Client: My target is a bacterial putative Se/S carrier protein-like domain-containing protein, possibly just one domain of it: MKFERYIYLMVRDGLIIFNSVHKVMSAEKYLKSCGVNAKVMPVPRQLSSDCGLALVFPLDELEVTRTVLAEPEYAEHSLYALEAGGEYRLMR

The starting design is a 65-residue minibinder: MTIEEMREKLKREFRELGGRENFDSAADFEEFIDPMAYQIVEYREEGELAQAEKHERAAAEYAAQ

This is the structural model for those sequences.
């Protein structure tokens, strides 16, 4: 099994950071139930979080994803876009 | 510890705590385990022990849910 297929797949170019593992897991399940291709991954080294895990998802599913993130239990999050140069840009 | 040894440690932990059930397939499980194991070992090798421990704790929390 090759590491390159686990280094933040390019097809999932959106990244969400929460402040707890519980929120990561609950958001993953909710996003998947809404048809978002979300997956739990370790937080990239260039970013930081209190809990060490993040969600990745395809940015072409951003509209649905933002609807989920608008729920009160997910209000405290940071949303990033992976850019062509390999850097994450914080999104509003 | 090698990346493969860390992978096996994490996989055993997930099975023991019940968290293997968080994944729909073996492939999805491996896709989580591999980068976790890689980053933990990399942090340890660089002397970033607090970061390694944070990731190990996060994995344990995910495994227990």
């Amino acid at each position: 099994m090759k590491f390159e297929r686990y280094i933040y797949l390019m097809v999932r170019d959106g990244l969400i950071i929460f402040n707890s593992v519980h929120k990561v897991m609950s958001a993953e399940k909710y996003l998947k139930s809404c048809g978002v291709n979300a997956k739990v991954m370790p937080v990239p080294r260039q970013l930081s979080s209190d809990c060490g895990l993040a969600l990745v998802f395809p940015l072409d599913e951003l509209e649905v994803t933002r609807t989920v993130l608008a729920e009160p239990e997910y209000a405290e999050h940071s949303l990033y876009a992976l850019e062509a140069g390999g850097e994450y840009r914080l999104m509003r | 510890m090698t990346i493969e040894e860390m992978r096996e440690k994490l996989k055993r932990e997930f099975r023991e705590l019940g968290g293997r059930e968080n994944f729909d397939s073996a492939a999805d499980f491996e896709e989580f385990i591999d980068p976790m194991a890689y980053q933990i070992v990399e942090y340890r090798e660089e002397g970033e022990l607090a970061q390694a421990e944070k990731h190990e704790r996060a994995a344990a929390e995910y495994a227990a849910q």

How does it sit on the target?

Consultant: All structures and binding effects here are computed, and only experiments could confirm them. I'll mark the target's residues as such; the rest are the binder's.

On helix 2, F32, P35 and M36 cover a nonpolar patch formed by target V40, P42 and L53. E31 forms a salt bridge with target K39, as E42 and E46 do with target R45. On helix 3, K54 and H55 meet the target's S49 to G52 loop, while Y62 lies against target V40, L53 and the helix residue M25.

Client: Call the best design so far the template. Would N22H/P35Q disrupt binding?

Consultant: No, it enhances predicted binding, and this variant becomes the template. Loop residue N22 only grazes target M25, whereas histidine rests against it. Q35 keeps proline's contact with target P42 and also reaches target M41. Both larger side chains may cover more surface, but their contributions can't be separated.

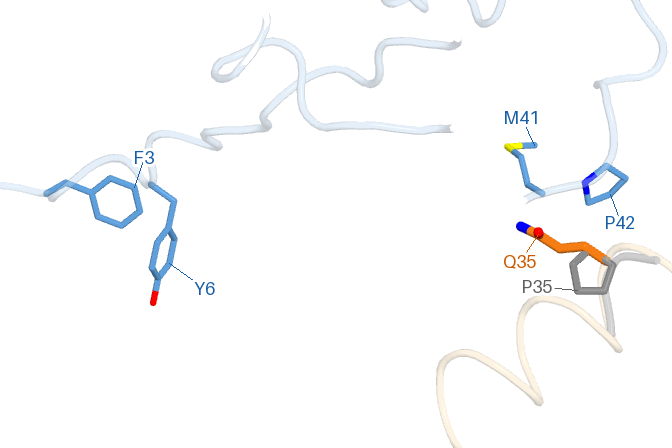
P35Q beside target M41 and P42, with the old side chain gray, the new one orange and target residues blue. In every panel, a dashed line is a polar contact in that particular model; a bond that most other predictions lack is treated as absent in the text.

Client: If M6E/F29Y/Y62L were adopted, would it be worth keeping?

Consultant: No, predicted binding declines sharply, and the variant has no reliable placement. M6 and F29 make no steady target contact, while Y62 spans target V21, M25, V40 and L53. Losing that ring is a plausible cause, though the other mutations could disturb the fold.

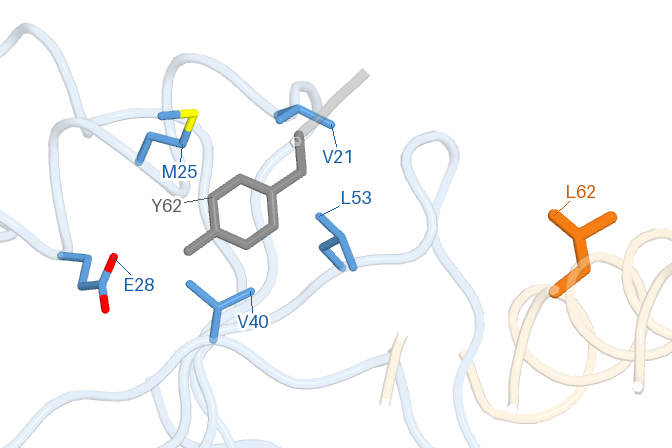
Y62L laid onto the template's pose, with target V21, M25, V40 and L53.

Client: Where does E42A/Y62L stand relative to the template?

Consultant: Behind it in predicted binding. Alanine gives up the salt bridge to target R45. Leucine still meets target V21, M25 and L53 but no longer reaches target V40, suggesting it is too small to span the patch. Either loss could matter.

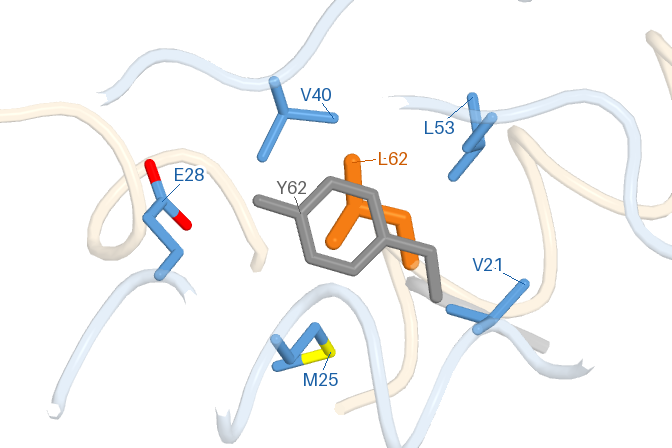
Y62L among target V21, M25, V40 and L53.

Client: Tell me if F32L/E42L/Y62R compromises binding.

Consultant: Yes, predicted binding is badly compromised, with no dependable docking. The variant removes both rings that lie on target V40 and L53, plus an acid paired with target R45. Arginine's charge probably suits that nonpolar patch poorly.

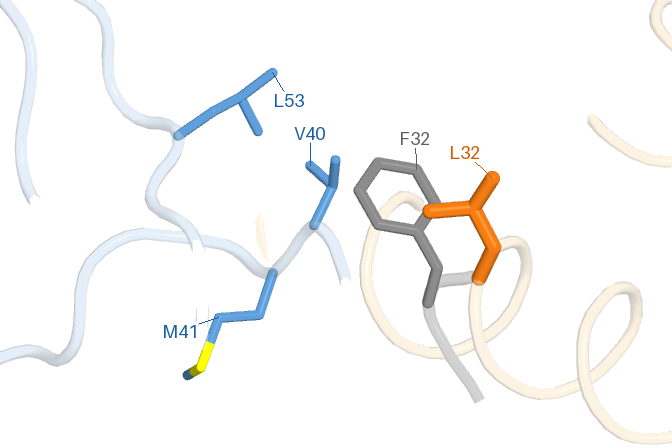
F32L laid onto the template's pose, with target V40, M41 and L53.

Client: What verdict would you give E31R/F32V?

Consultant: Unfavourable; modelled binding goes down. F32 covers target strand residues V40, M41 and L53, whereas valine only brushes the first. R31 also puts a positive charge beside target K39. Lost packing and repulsion may both contribute.

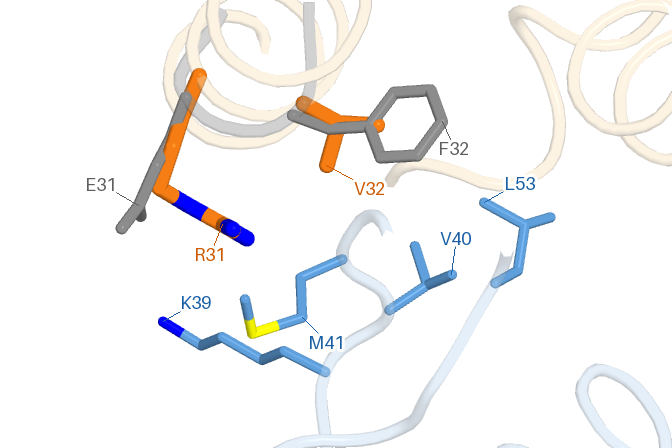
E31R/F32V beside target K39, V40, M41 and L53.

Client: Would Q35R/E42L disrupt binding?

Consultant: No, predicted binding looks undisturbed, and the template stays. Arginine lies along target M41 and P42 as glutamine does. Leucine still touches target R45 without the salt bridge, so that bridge may be dispensable, or offset by gains such as M36 meeting target L53.

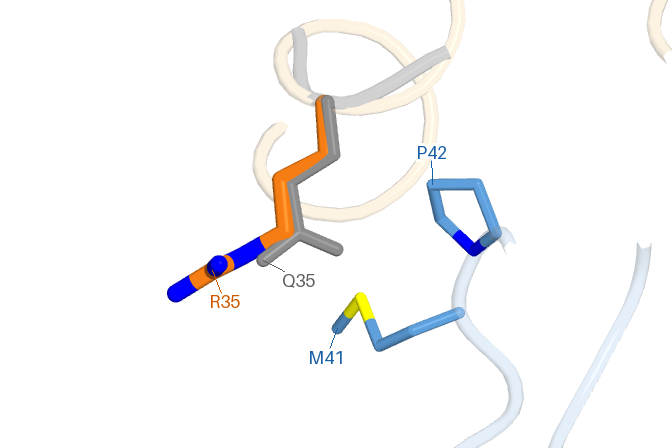
Q35R beside target M41 and P42.

Client: Would F29Y/Q39D/H55L be worth keeping?

Consultant: Yes, predicted binding improves, making this the new template. H55 only skims the target, while leucine settles against target P42 and G52, a surface that plausibly prefers a nonpolar partner. D39 has less contact with target P42 than glutamine does, and position 29 still makes no steady contact. Elsewhere, F23 reaches target V40 and Y62 hydrogen-bonds to target E28, while E42 loses its salt bridge. No single mutation can take the credit.

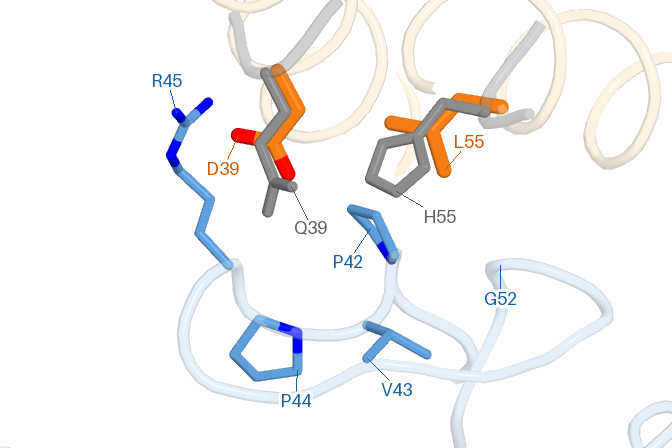
Q39D/H55L near target P42, V43, R45 and G52.

Client: Where does E42L/E46P stand against this template?

Consultant: Far behind in the predictions, with no trustworthy bound arrangement. E42 now hardly touches target R45, leaving E46 to supply the salt bridge. Proline removes that charge and lacks the backbone hydrogen-bond donor a helix uses, so it may also distort helix 2.

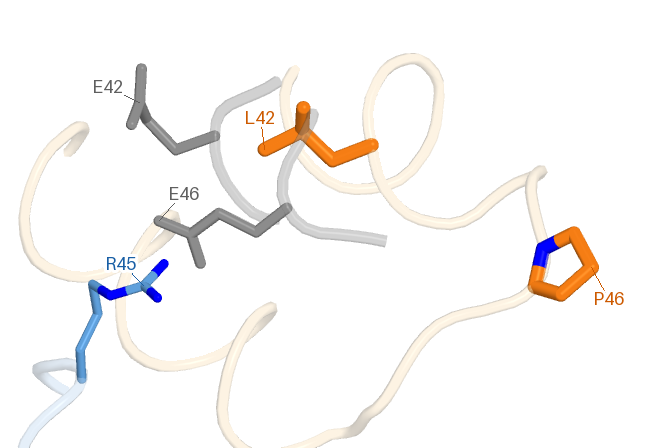
E42L/E46P laid onto the template's pose, with target R45.

Client: Tell me if I3P/I40V/A63V compromises binding.

Consultant: Yes, computed binding is compromised. None of these positions steadily touches the target, before or after. Elsewhere, H22 and F23 lose their contacts with target M25 and V40, and E31 its bridge to target K39. A shift within the binder is possible, but the contacts don't establish the cause.

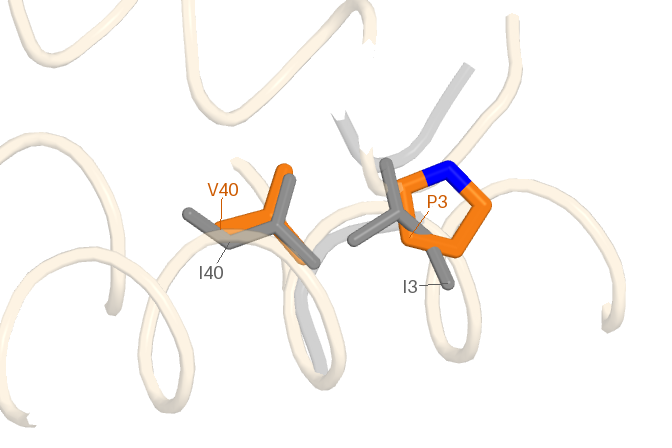
I3P/I40V, with no target residue close enough to draw.

Client: What is your verdict on K54A/L55A/Y62L?

Consultant: Strongly unfavourable; predicted binding drops and no convincing complex emerges. In the template, K54 hydrogen-bonds to the backbone of target S49 and lies against target C51 and G52, beside L55. Trimming both to alanine while removing the Y62 ring probably strips helix 3 of much of its grip.

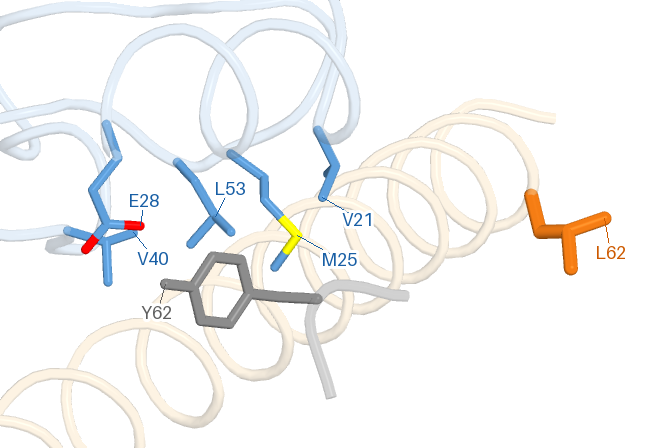
Y62L laid onto the template's pose, with target V21, M25, E28, V40 and L53.

Client: Would F32D/E61T disrupt binding?

Consultant: Yes, severe disruption is predicted, and the binder's placement is uncertain. Aspartate replaces the ring on target V40, M41 and L53 with a short, charged group that is costly to bury. That seems the likelier cause, although E61T also changes a residue touching target V21.

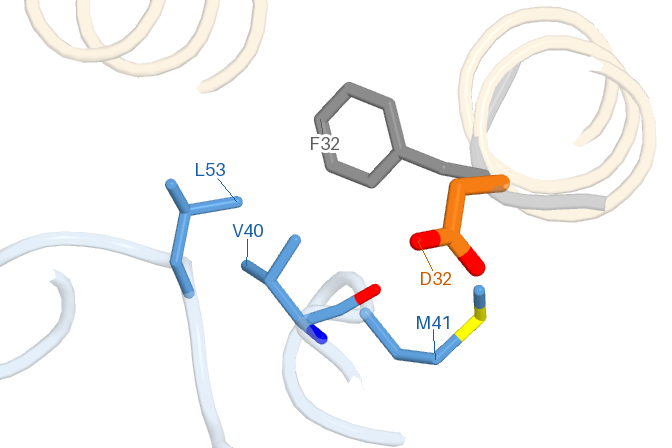
F32D laid onto the template's pose, with target V40, M41 and L53.

Client: If F23N/L55F were adopted, would it be worth keeping?

Consultant: No, modelled binding declines steeply. Asparagine loses the loop's nonpolar contact with target V40. F55 still meets target P42 and G52, though its bulk might shift helix 3, where Y62 loses its hydrogen bond to target E28. Either mutation could be responsible.

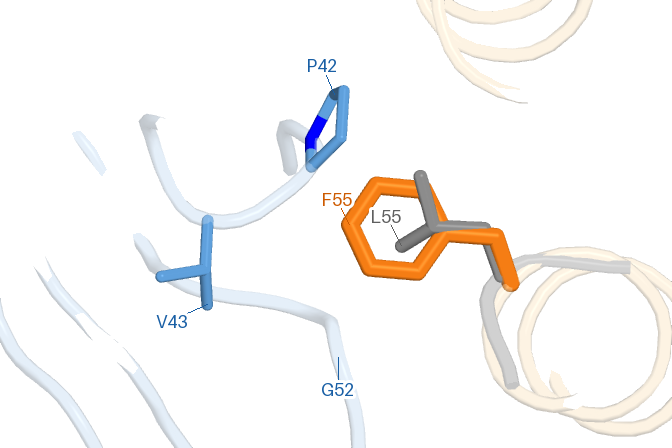
L55F beside target P42, V43 and G52.

Client: Where does I3P/I40V/Y62L stand?

Consultant: Behind the template in predicted binding. Leucine again misses target V40, and it has no hydroxyl to offer target E28. Positions 3 and 40 make no steady contact, but the same two mutations appear in an earlier losing variant, so Y62L may not act alone.

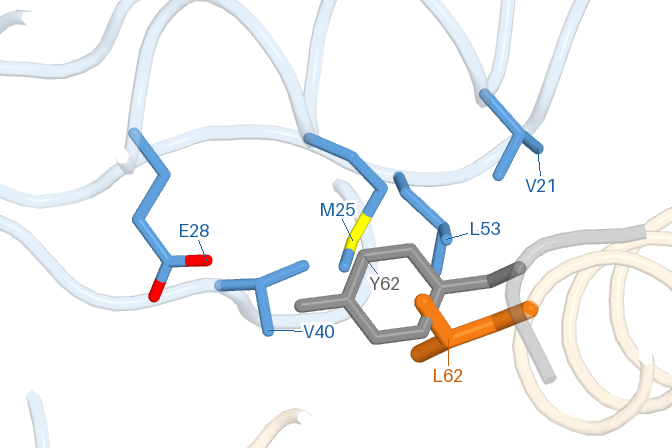
Y62L among target V21, M25, E28, V40 and L53.

Client: Tell me if D24G/M36N/Y43R compromises binding.

Consultant: Yes, heavily, according to the predictions, which give no settled binding position. Glycine removes D24's salt bridge with target K32. Asparagine puts a polar group where M36 covers target P42 and L53, and arginine brings like charge to where Y43 rests on target R45. All three could hurt.

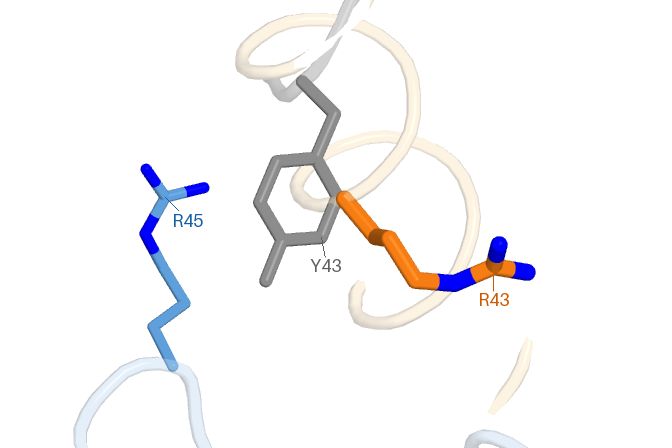
Y43R laid onto the template's pose, with target R45.

Client: What verdict would you give K9R/E42A?

Consultant: Neutral; predicted binding is flat, and the template stays. Position 9, on helix 1, has no steady contact either way. Both glutamate and alanine at 42 merely graze target R45, so this template appears not to need that acid.

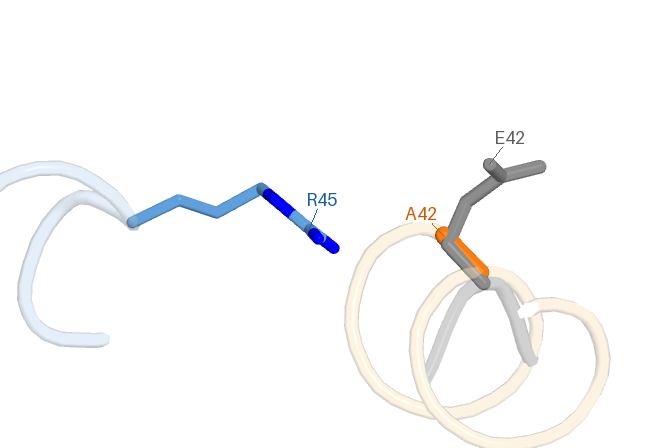
E42A beside target R45.

Client: Would D24Y/F32Y disrupt binding?

Consultant: Yes, binding is predicted to suffer greatly. Y24 loses the salt bridge to target K32. Y32 keeps contact with target V40 but not target M41 or L53, perhaps because its hydroxyl fits poorly on a nonpolar surface. The two effects can't be told apart.

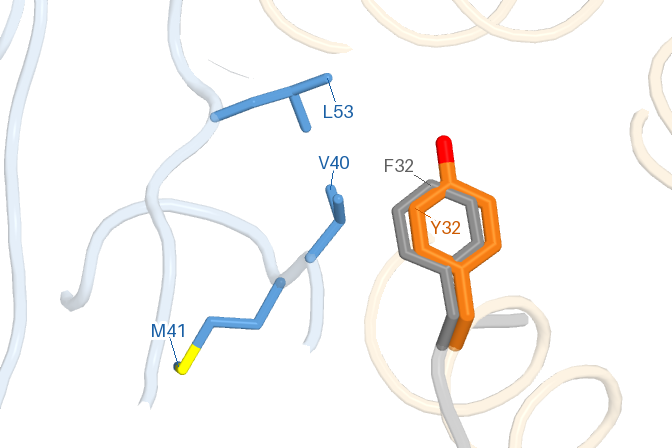
F32Y beside target V40, M41 and L53.

Client: Would I3P/A59Y be worth keeping?

Consultant: Not especially; computed binding barely changes, so it isn't carried forward. Neither position steadily contacts the target, before or after. E31 loses its bridge to target K39, and both E31 and Q35 leave target M41, suggesting these contacts are not essential.

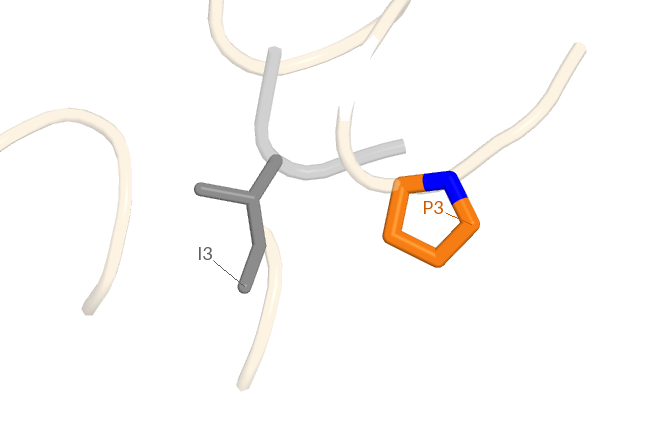
I3P with the old binder laid onto the new pose and no target residue close enough to draw.

Client: Where does D28L/E42Q/Y62G stand relative to the template?

Consultant: Far behind in predicted binding, without a credible docked structure. Glycine erases the side chain that spans the nonpolar patch and bonds to target E28, and it may loosen helix 3. D28L also removes an acid beside target K39. E42Q probably matters less, given the apparent tolerance for alanine there.

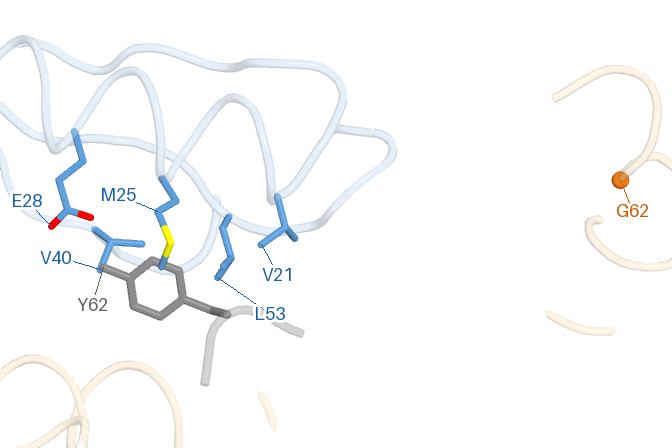
Y62G laid onto the template's pose, with target V21, M25, E28, V40 and L53.

Client: Which design comes out best overall?

Consultant: The one carrying N22H/F29Y/P35Q/Q39D/H55L. It is predicted to bind far better than the start, with a confidently modelled interface: MTIEEMREKLKREFRELGGREHFDSAADYEEFIDQMAYDIVEYREEGELAQAEKLERAAAEYAAQ

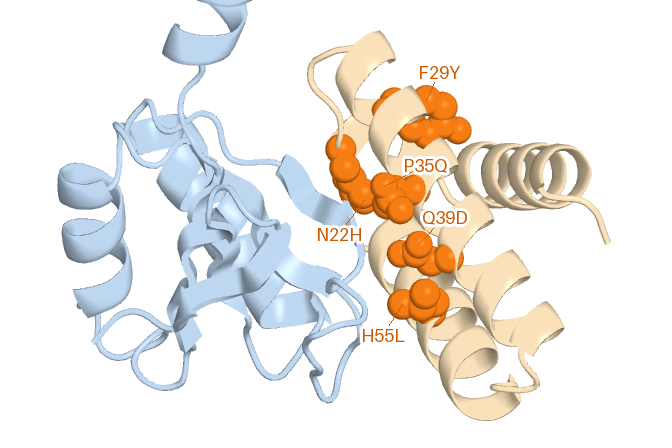
The final complex, with the target pale blue, the binder pale orange and side chains that differ from the start as orange spheres.

Client: What does this target want from a binder?

Consultant: The predictions favor broad nonpolar coverage of target V21, M25, V40, M41, P42 and L53. F32 and Y62 appear central, with the tyrosine hydroxyl reaching target E28, and F23 and M36 add hydrophobic support. The improved variants also place histidine at 22, a longer side chain at 35 and leucine at 55, against target P42 and G52.

Around that core, they favor keeping acids at 24 and 46 for target K32 and R45, Y43 against target R45, and K54 at the target's loop. Position 42 looks tolerant, and 35 appears to accept glutamine or arginine.

Since every variant combines mutations, these preferences are inferences. The predictions argue against shrinking or charging 32 and 62, adding polarity at 23, 32 or 36, facing target K39 or R45 with positive charge, and putting proline in helix 2 at 46.